Designing a minibinder against an AMIN-like domain

A tryptophan in a loop is the most distinctive residue of this site on an AMIN-like domain-containing protein from Nocardioides. Around it lie prolines, a glycine-rich loop flanked by glutamates, and a strand bearing a phenylalanine. The binder has 91 residues and three helices. All structures and binding effects here are computed, not measured.

Target sequence: MRPQQGRGSGEPVVLTDVRVTRHRNDDRIVLEFSGTGTPGWNVEYVDEALLEGSGETVDLEGTSTLQVSASNTTWPASDYYSGPTRLCGTDAIPAVHVAGTFEGYTQVLAGLDGVRPFRVHSLTRPARLVIDIGD

Starting binder sequence: GLPPFSEAEIERLAREMTRLQWASKYRELEEEYLASDPGSPEALARYQRKLQQLQQYEQRQFQRQLRYGQTPQGQAELRAFAEYLERLAAQ

Predicted starting complex, target first:
């Protein structure tokens, strides 16, 4: 499974929500943003669940770790993500850790049951990064 | 435009920014302690060890934020943060 990347544009966007759901044929992670721009992204499997800002390794359930890194983001805003740091996931995605925004990047780490294929696409109004994880 | 923040201003804002970003981690650790056997020597020792670890990680992140504040991108973030703090104080 190779890294997938996309470029952002316009004004930096603010993370407002993270959702993890099971769909008919895949599992889905959505990062939702406010603002008029679009986030960039880099999504890849990593060897450790490592927080970018502090260097802390987090204990994340699963046998593999998928890192979702959104660029062109910022955080000092009243609608910035106020949900829990640790989200309960699905059978395929036991847990998701919302590390948050640091130095223009927003980091979300997903613990997965095994290494799985994934696809990334973006949506608008509001801006969203959608990561579909297959079997 | 506006002049860059001084080194003292960068330090002050970076510290507050880091503290605000880390507030939930400290709150979650306190809640974990209170949900255990609070006041027992074992629970207190675990809490103190984890607190010390969080403080070390927060300091590392603060140092990175301080260096980032020297860059044009970091200056822009600090200005947005300063405006955010003003709005909070007005509530």
């Amino acid at each position: 499974m190779r890294p997938q990347q996309g470029r952002g544009s316009g004004e930096p966007v603010v993370l407002t929500d993270v959702r993890v759901t099971r769909h008919r044929n895949d599992d889905r992670i959505v990062l939702e943003f406010s603002g008029t721009g679009t986030p960039g992204w880099n999504v890849e499997y990593v060897d450790e669940a490592l927080l970018e800002g502090s260097g802390e390794t987090v204990d994340l359930e699963g046998t593999s770790t998928l890192q979702v890194s959104a660029s062109n983001t910022t955080w000092p805003a009243s609608d910035y993500y106020s949900g829990p740091t640790r989200l309960c996931g699905t059978d395929a995605i036991p847990a998701v850790h919302v590390a948050g925004t640091f130095e223009g990047y927003t980091q979300v780490l997903a613990g997965l049951d095994g290494v799985r294929p994934f696809r990334v696409h973006s949506l608008t109004r509001p801006a969203r990064l959608v990561i579909d994880i297959g079997d | 435009g506006l002049p860059p923040f001084s080194e003292a201003e960068i330090e002050r804002l970076a510290r507050e920014m880091t503290r605000l970003q880390w507030a939930s981690k400290y709150r979650e650790l306190e809640e974990e302690y209170l949900a255990s056997d609070p006041g027992s020597p074992e629970a207190l020792a675990r809490y103190q060890r984890k607190l010390q670890q969080l403080q070390q990680y927060e300091q590392r992140q603060f140092q990175r934020q301080l260096r980032y504040g020297q860059t044009p991108q970091g200056q822009a973030e600090l200005r947005a943060f300063a405006e955010y703090l003003e709005r909070l104080a007005a509530q």

Every mutation is in the binder, and each trial is compared with the working design, the best so far.

Trial 1. Problem: Should methionine 17 to phenylalanine, with glutamine 73 to arginine, be avoided? Solution: Yes, predicted binding drops. Met17 in helix 1 rests against the target's Trp75, while Gln73 in helix 3 makes no lasting contact. A rigid ring may fit less well than flexible methionine, but the variant cannot be placed reliably on the target.

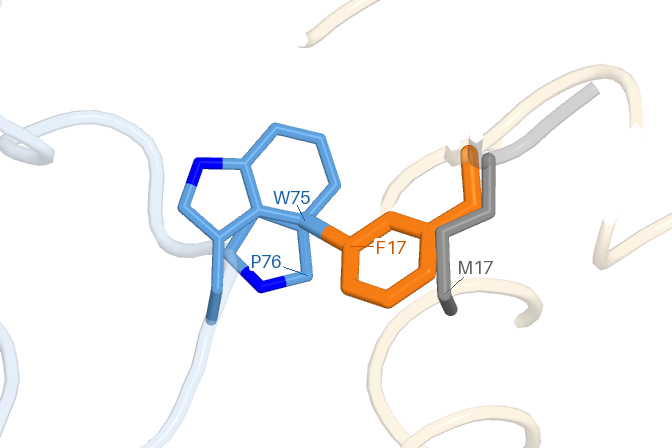
Methionine 17 to phenylalanine beside Trp75 and Pro76, with the old side chain gray, the new one orange and target residues blue. The close-ups each come from a single predicted structure, whose polar contacts are dashed; the text follows the consensus of the predictions, so the two can differ.

Trial 2. Problem: Assess whether methionine 17 to phenylalanine, with glutamine 65 to glutamate, damages binding. Solution: It does; modelled binding suffers badly. Gln65 in helix 2 lies against the target's Phe102. Glutamate could put negative charge near the target's Glu103, though the uncertain pose leaves this a guess.

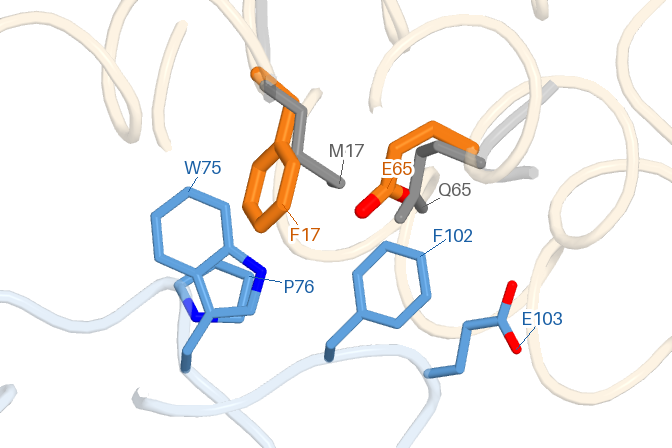
Methionine 17 to phenylalanine and glutamine 65 to glutamate, overlaid on the earlier pose with target Trp75, Pro76, Phe102 and Glu103.

Trial 3. Problem: Do glutamine 21 to methionine, glutamine 73 to arginine and phenylalanine 81 to histidine leave binding better or worse? Solution: Much worse, by prediction, with no dependable pose. Gln21 touches the target's Trp75 and hydrogen-bonds to its Thr101 backbone, a bond methionine cannot keep. Histidine would also make position 81, against the target's Trp75 and Pro76, more polar.

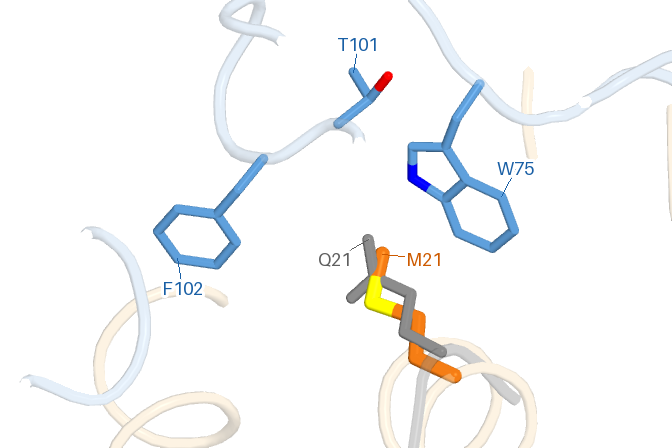
Glutamine 21 to methionine, overlaid on the earlier pose with target Trp75, Thr101 and Phe102.

Trial 4. Problem: Is a variant with leucine 20 to valine and tyrosine 68 to asparagine likely to gain or lose affinity? Solution: It is predicted to lose a great deal. Leu20 meets the target's Trp75, and Tyr68 its Glu103. Both replacements are shorter and may fall out of reach, but the binder's placement is unresolved.

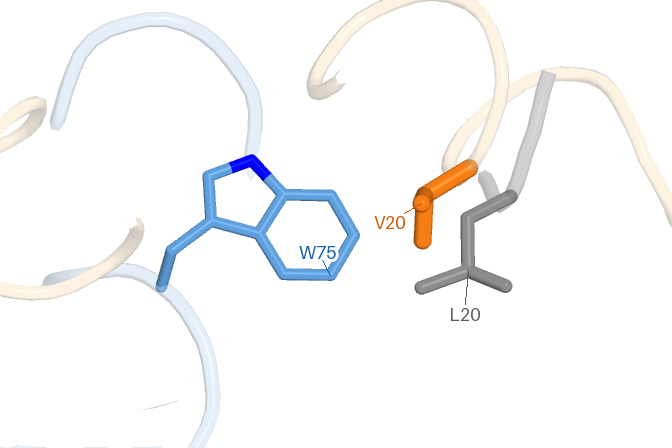
Leucine 20 to valine beside the target's Trp75.

Trial 5. Problem: Do glutamate 28 to glutamine, arginine 60 to tyrosine and tyrosine 68 to leucine affect binding? Solution: They seem to: computed binding weakens sharply. Glu28 hydrogen-bonds to the target's Thr85, Arg60 bonds to its Ser54 backbone, and Tyr68 leans on its Glu103. No trustworthy pose shows which change matters.

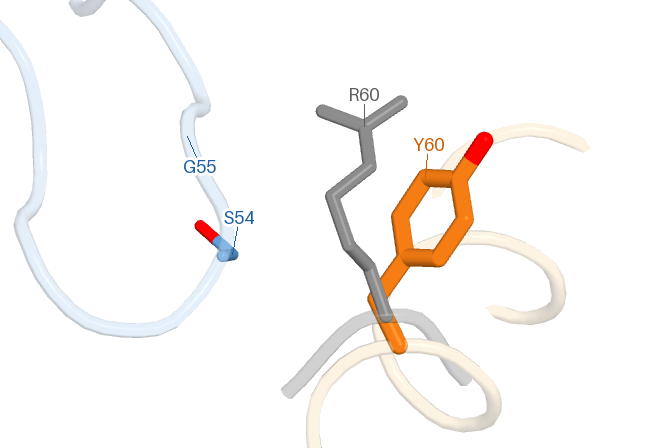
Arginine 60 to tyrosine, overlaid on the earlier pose with target Ser54 and Gly55.

Trial 6. Problem: Do serine 24 to glutamine, lysine 25 to arginine and tyrosine 84 to phenylalanine make a gain-of-binding variant? Solution: Yes, the predicted gain is large. Ser24 only grazes the target's Thr85; Gln24 also brushes its Gly83 and Pro84. Arg25 keeps lysine's salt bridge to the target's Glu56 and adds packing on Thr85. Phe84, lacking the hydroxyl, stays on the target's Pro76 and Ala77 and also meets Ser78. The binder's Glu28 gains a hydrogen bond to the Thr85 backbone, while its Arg60 loses the bond to Ser54. Closer coverage of these loops may explain the gain, though no mutation is isolated. All three enter the working design.

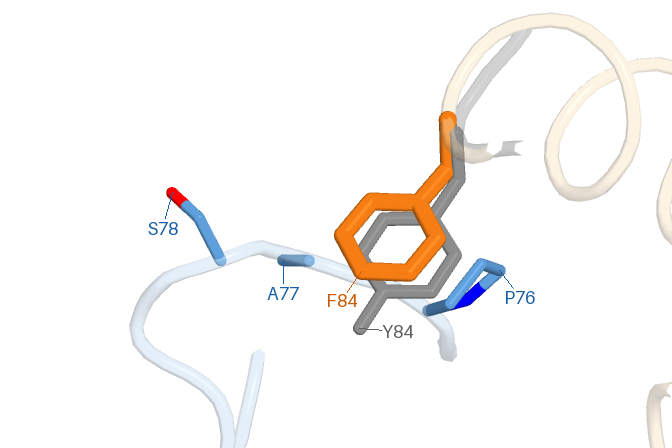
Tyrosine 84 to phenylalanine beside the target's Pro76, Ala77 and Ser78.

Trial 7. Problem: Should tyrosine 57 to alanine, with glutamine 61 to asparagine, be avoided? Solution: Yes, predicted binding drops steeply. Tyr57 covers the target's Ser54 and Glu56, which alanine hardly reaches. Asn61 gains a hydrogen bond to the target's Gly53 backbone but gives up Ser54. Helix 1 finds new hydrogen bonds, yet the binder's Arg64 and Gln65 leave Phe102 and its Arg25 leaves Thr85. The lost packing apparently outweighs the new bonds.

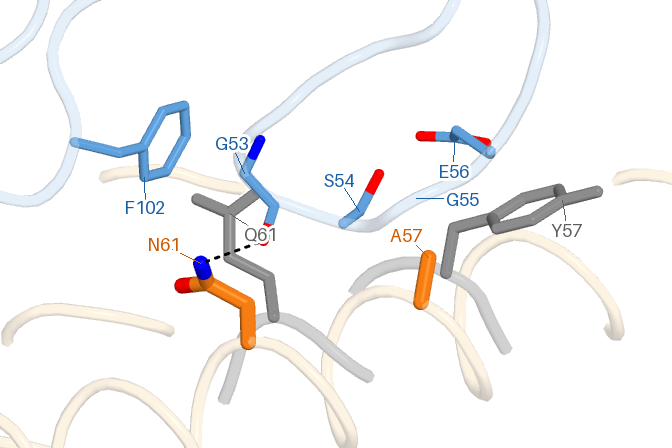
Tyrosine 57 to alanine and glutamine 61 to asparagine, with target Gly53 through Glu56 and Phe102.

Trial 8. Problem: Assess whether glutamate 28 to phenylalanine, with phenylalanine 81 to methionine, damages binding. Solution: It does; modelled binding suffers greatly. Glu28 hydrogen-bonds to both the side chain and backbone of the target's Thr85. Phenylalanine can do neither and only skims it, and the binder's Arg25 loses its packing there. Met81 still meets the target's Trp75 and Pro76, making position 28 the likelier cause.

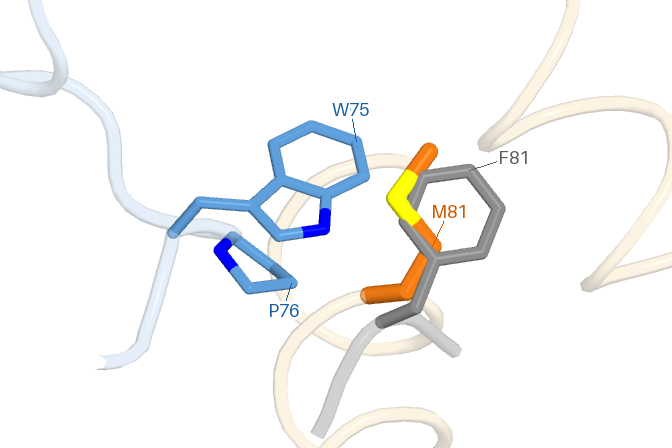
Phenylalanine 81 to methionine beside the target's Trp75 and Pro76.

Trial 9. Problem: Do leucine 20 to methionine, glutamine 21 to leucine and arginine 64 to tyrosine leave binding better or worse? Solution: Far worse, as computed, and the pose is unreliable. Arg64 hydrogen-bonds to the target's Glu52 backbone, lies on Phe102 and forms a salt bridge with Glu103. Tyrosine lacks the charge for that bridge. The other mutations alter residues facing the target's Trp75, and Leu21 cannot bond to its Thr101.

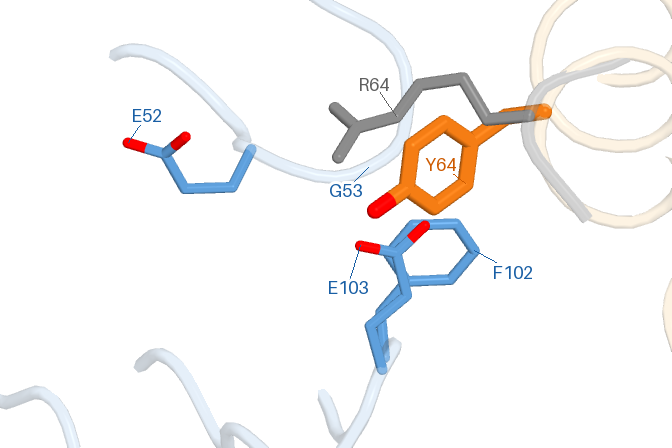
Arginine 64 to tyrosine, overlaid on the earlier pose with target Glu52, Gly53, Phe102 and Glu103.

Trial 10. Problem: Is a variant with glutamate 28 to leucine, tyrosine 68 to tryptophan and alanine 80 to tyrosine likely to gain or lose affinity? Solution: A heavy loss is expected. Leucine cannot hydrogen-bond to the target's Thr85. Larger rings might crowd the target's Glu103 at position 68, or its Pro76, which Ala80 only grazes, but there is no firm pose to check.

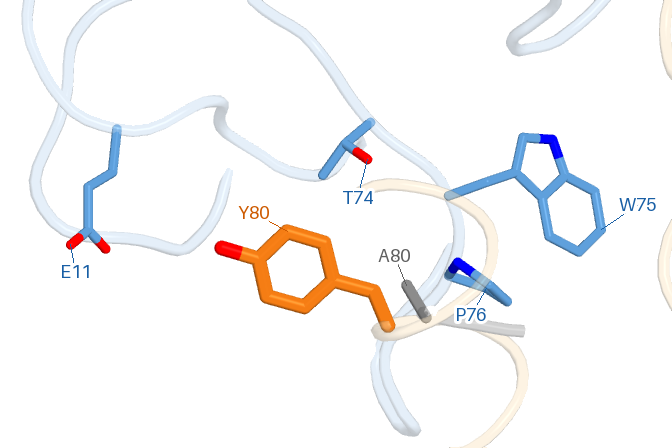
Alanine 80 to tyrosine, with the target's Glu11, Thr74, Trp75 and Pro76.

Trial 11. Problem: Does glutamate 28 to leucine, with glutamine 65 to histidine, affect binding? Solution: It seems to: predicted binding weakens greatly. His65 keeps glutamine's contact with the target's Phe102, but Leu28 has no stable hold on the target. The binder's Arg25 also loses Thr85, its Gln21 the bond to Thr101, and its Gln61 the packing on Gly53. Removing the glutamate may loosen the wider interface.

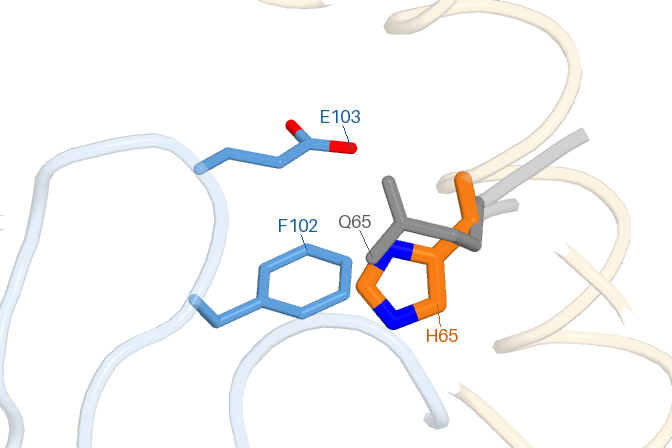
Glutamine 65 to histidine beside the target's Phe102 and Glu103.

Trial 12. Problem: Do methionine 17 to valine and tyrosine 68 to asparagine make a gain-of-binding variant? Solution: No, the predicted loss is large. Shorter side chains may miss the target's Trp75 and Glu103, and valine is a poorer helix former. With the pose in doubt, neither explanation is confirmed.

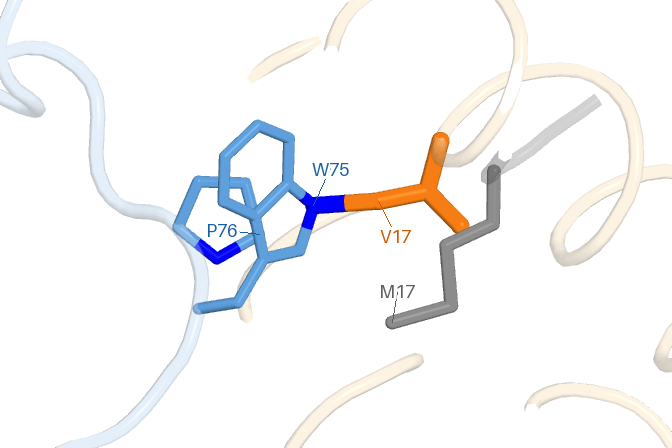
Methionine 17 to valine beside the target's Trp75 and Pro76.

Trial 13. Problem: Should arginine 60 to lysine, alanine 80 to lysine and phenylalanine 81 to valine be avoided? Solution: Not necessarily; the set is predicted to be about neutral. Lys60, like arginine, only skims the target's Ser54, and Lys80 brushes its Thr74 and Pro76. Val81 keeps the packing on Trp75 and Pro76, suggesting that a ring is not essential there. The working design stays unchanged.

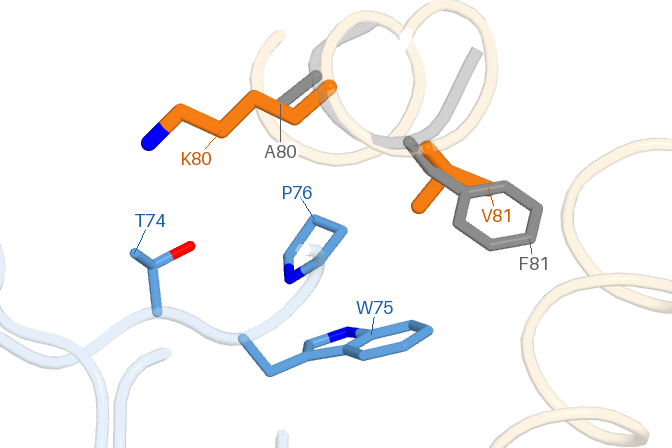
Phenylalanine 81 to valine and alanine 80 to lysine, with target Thr74, Trp75 and Pro76.

Trial 14. Problem: Assess whether tyrosine 57 to alanine, with arginine 64 to tyrosine, damages binding. Solution: It does; computed binding suffers severely, and no credible pose emerges. The variant probably loses both the cover over the target's Ser54 and Glu56 and the salt bridge to its Glu103.

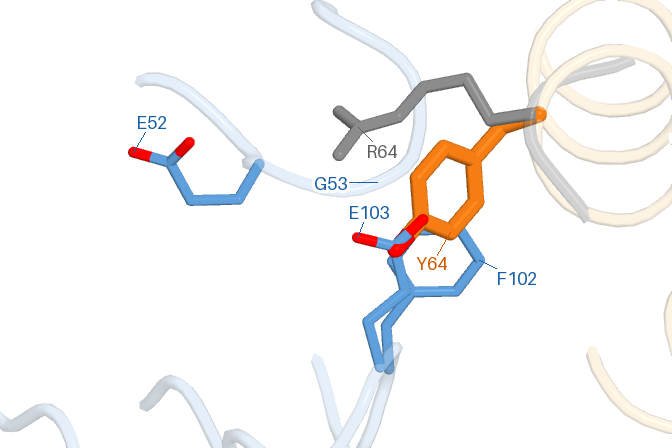
Arginine 64 to tyrosine, overlaid on the earlier pose beside target Glu52, Gly53, Phe102 and Glu103.

Trial 15. Problem: Do arginine 60 to isoleucine and alanine 80 to leucine leave binding better or worse? Solution: Better, by prediction. Ile60 packs against the target's Ser54 and Leu80 against its Pro76, where the old residues made only glancing contact. The binder's Arg64 gains a hydrogen bond to the Gly53 backbone, although its Leu20 leaves Trp75 and its Gln65 leaves Phe102. Medium-sized nonpolar side chains seem to fill these edges well. Both mutations join the working design.

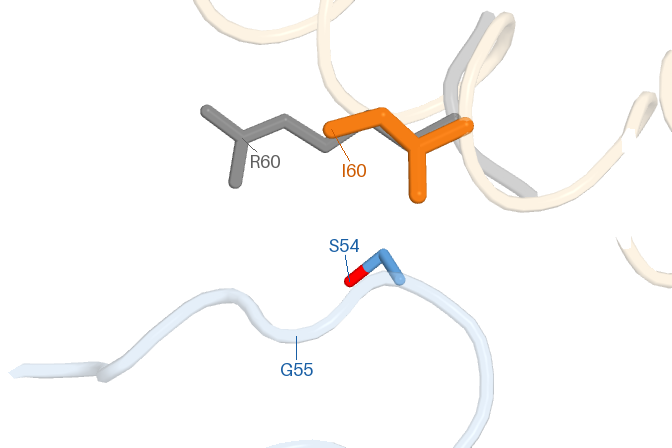
Arginine 60 to isoleucine beside the target's Ser54 and Gly55.

Trial 16. Problem: Is a variant with isoleucine 60 to valine, tyrosine 68 to phenylalanine and phenylalanine 84 to tryptophan likely to gain or lose affinity? Solution: It is predicted to lose affinity. Val60 still meets the target's Ser54, and Phe68 its Glu103. Trp84 stays on Pro76 and Ala77 and trades packing on Ser78 for a hydrogen bond, while the binder's Glu77 reaches Pro76. These contacts do not explain the decline.

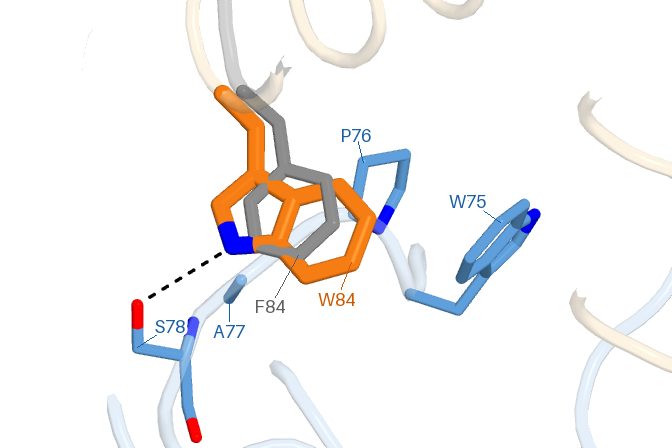
Phenylalanine 84 to tryptophan, with target Trp75, Pro76, Ala77 and Ser78.

The best design overall comes from trial 15 and carries Gln24, Arg25, Ile60, Leu80 and Phe84. It is predicted to bind far better than the starting design, with a confidently modelled interface.

Final binder sequence: GLPPFSEAEIERLAREMTRLQWAQRYRELEEEYLASDPGSPEALARYQRKLQQLQQYEQIQFQRQLRYGQTPQGQAELRLFAEFLERLAAQ

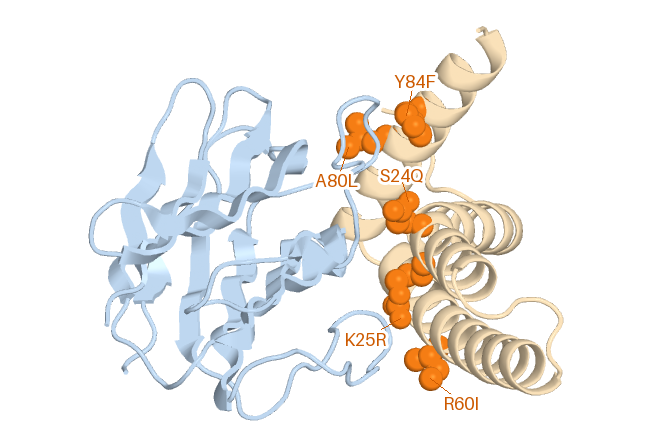
The whole final complex, with the target pale blue, the binder pale orange and side chains that differ from the start as orange spheres.

Because mutations come in groups, advice on single positions is inference. Over the target's loop from Trp75 to Ser78, the predictions favor nonpolar cover from the binder's Met17, Leu80, Phe81 and Phe84, with valine apparently tolerated at 81. The binder's Gln21 adds an amide that bonds to the Thr101 backbone. Along the target's glycine-rich loop, they favor the binder's Trp22, Tyr57, Ile60 and Gln61 packed around Ser54.

The favored charged residues are the binder's Arg25 for the target's Glu56, Arg64 for its Glu103 and the Glu52 and Gly53 backbone, and Glu28 for hydrogen bonds to its Thr85. The binder's Tyr68 is also best kept against Glu103. The predictions argue against replacing the binder's Met17, Gln21, Glu28, Arg64 or Tyr68, or shrinking its Tyr57: every variant that does so fares worse.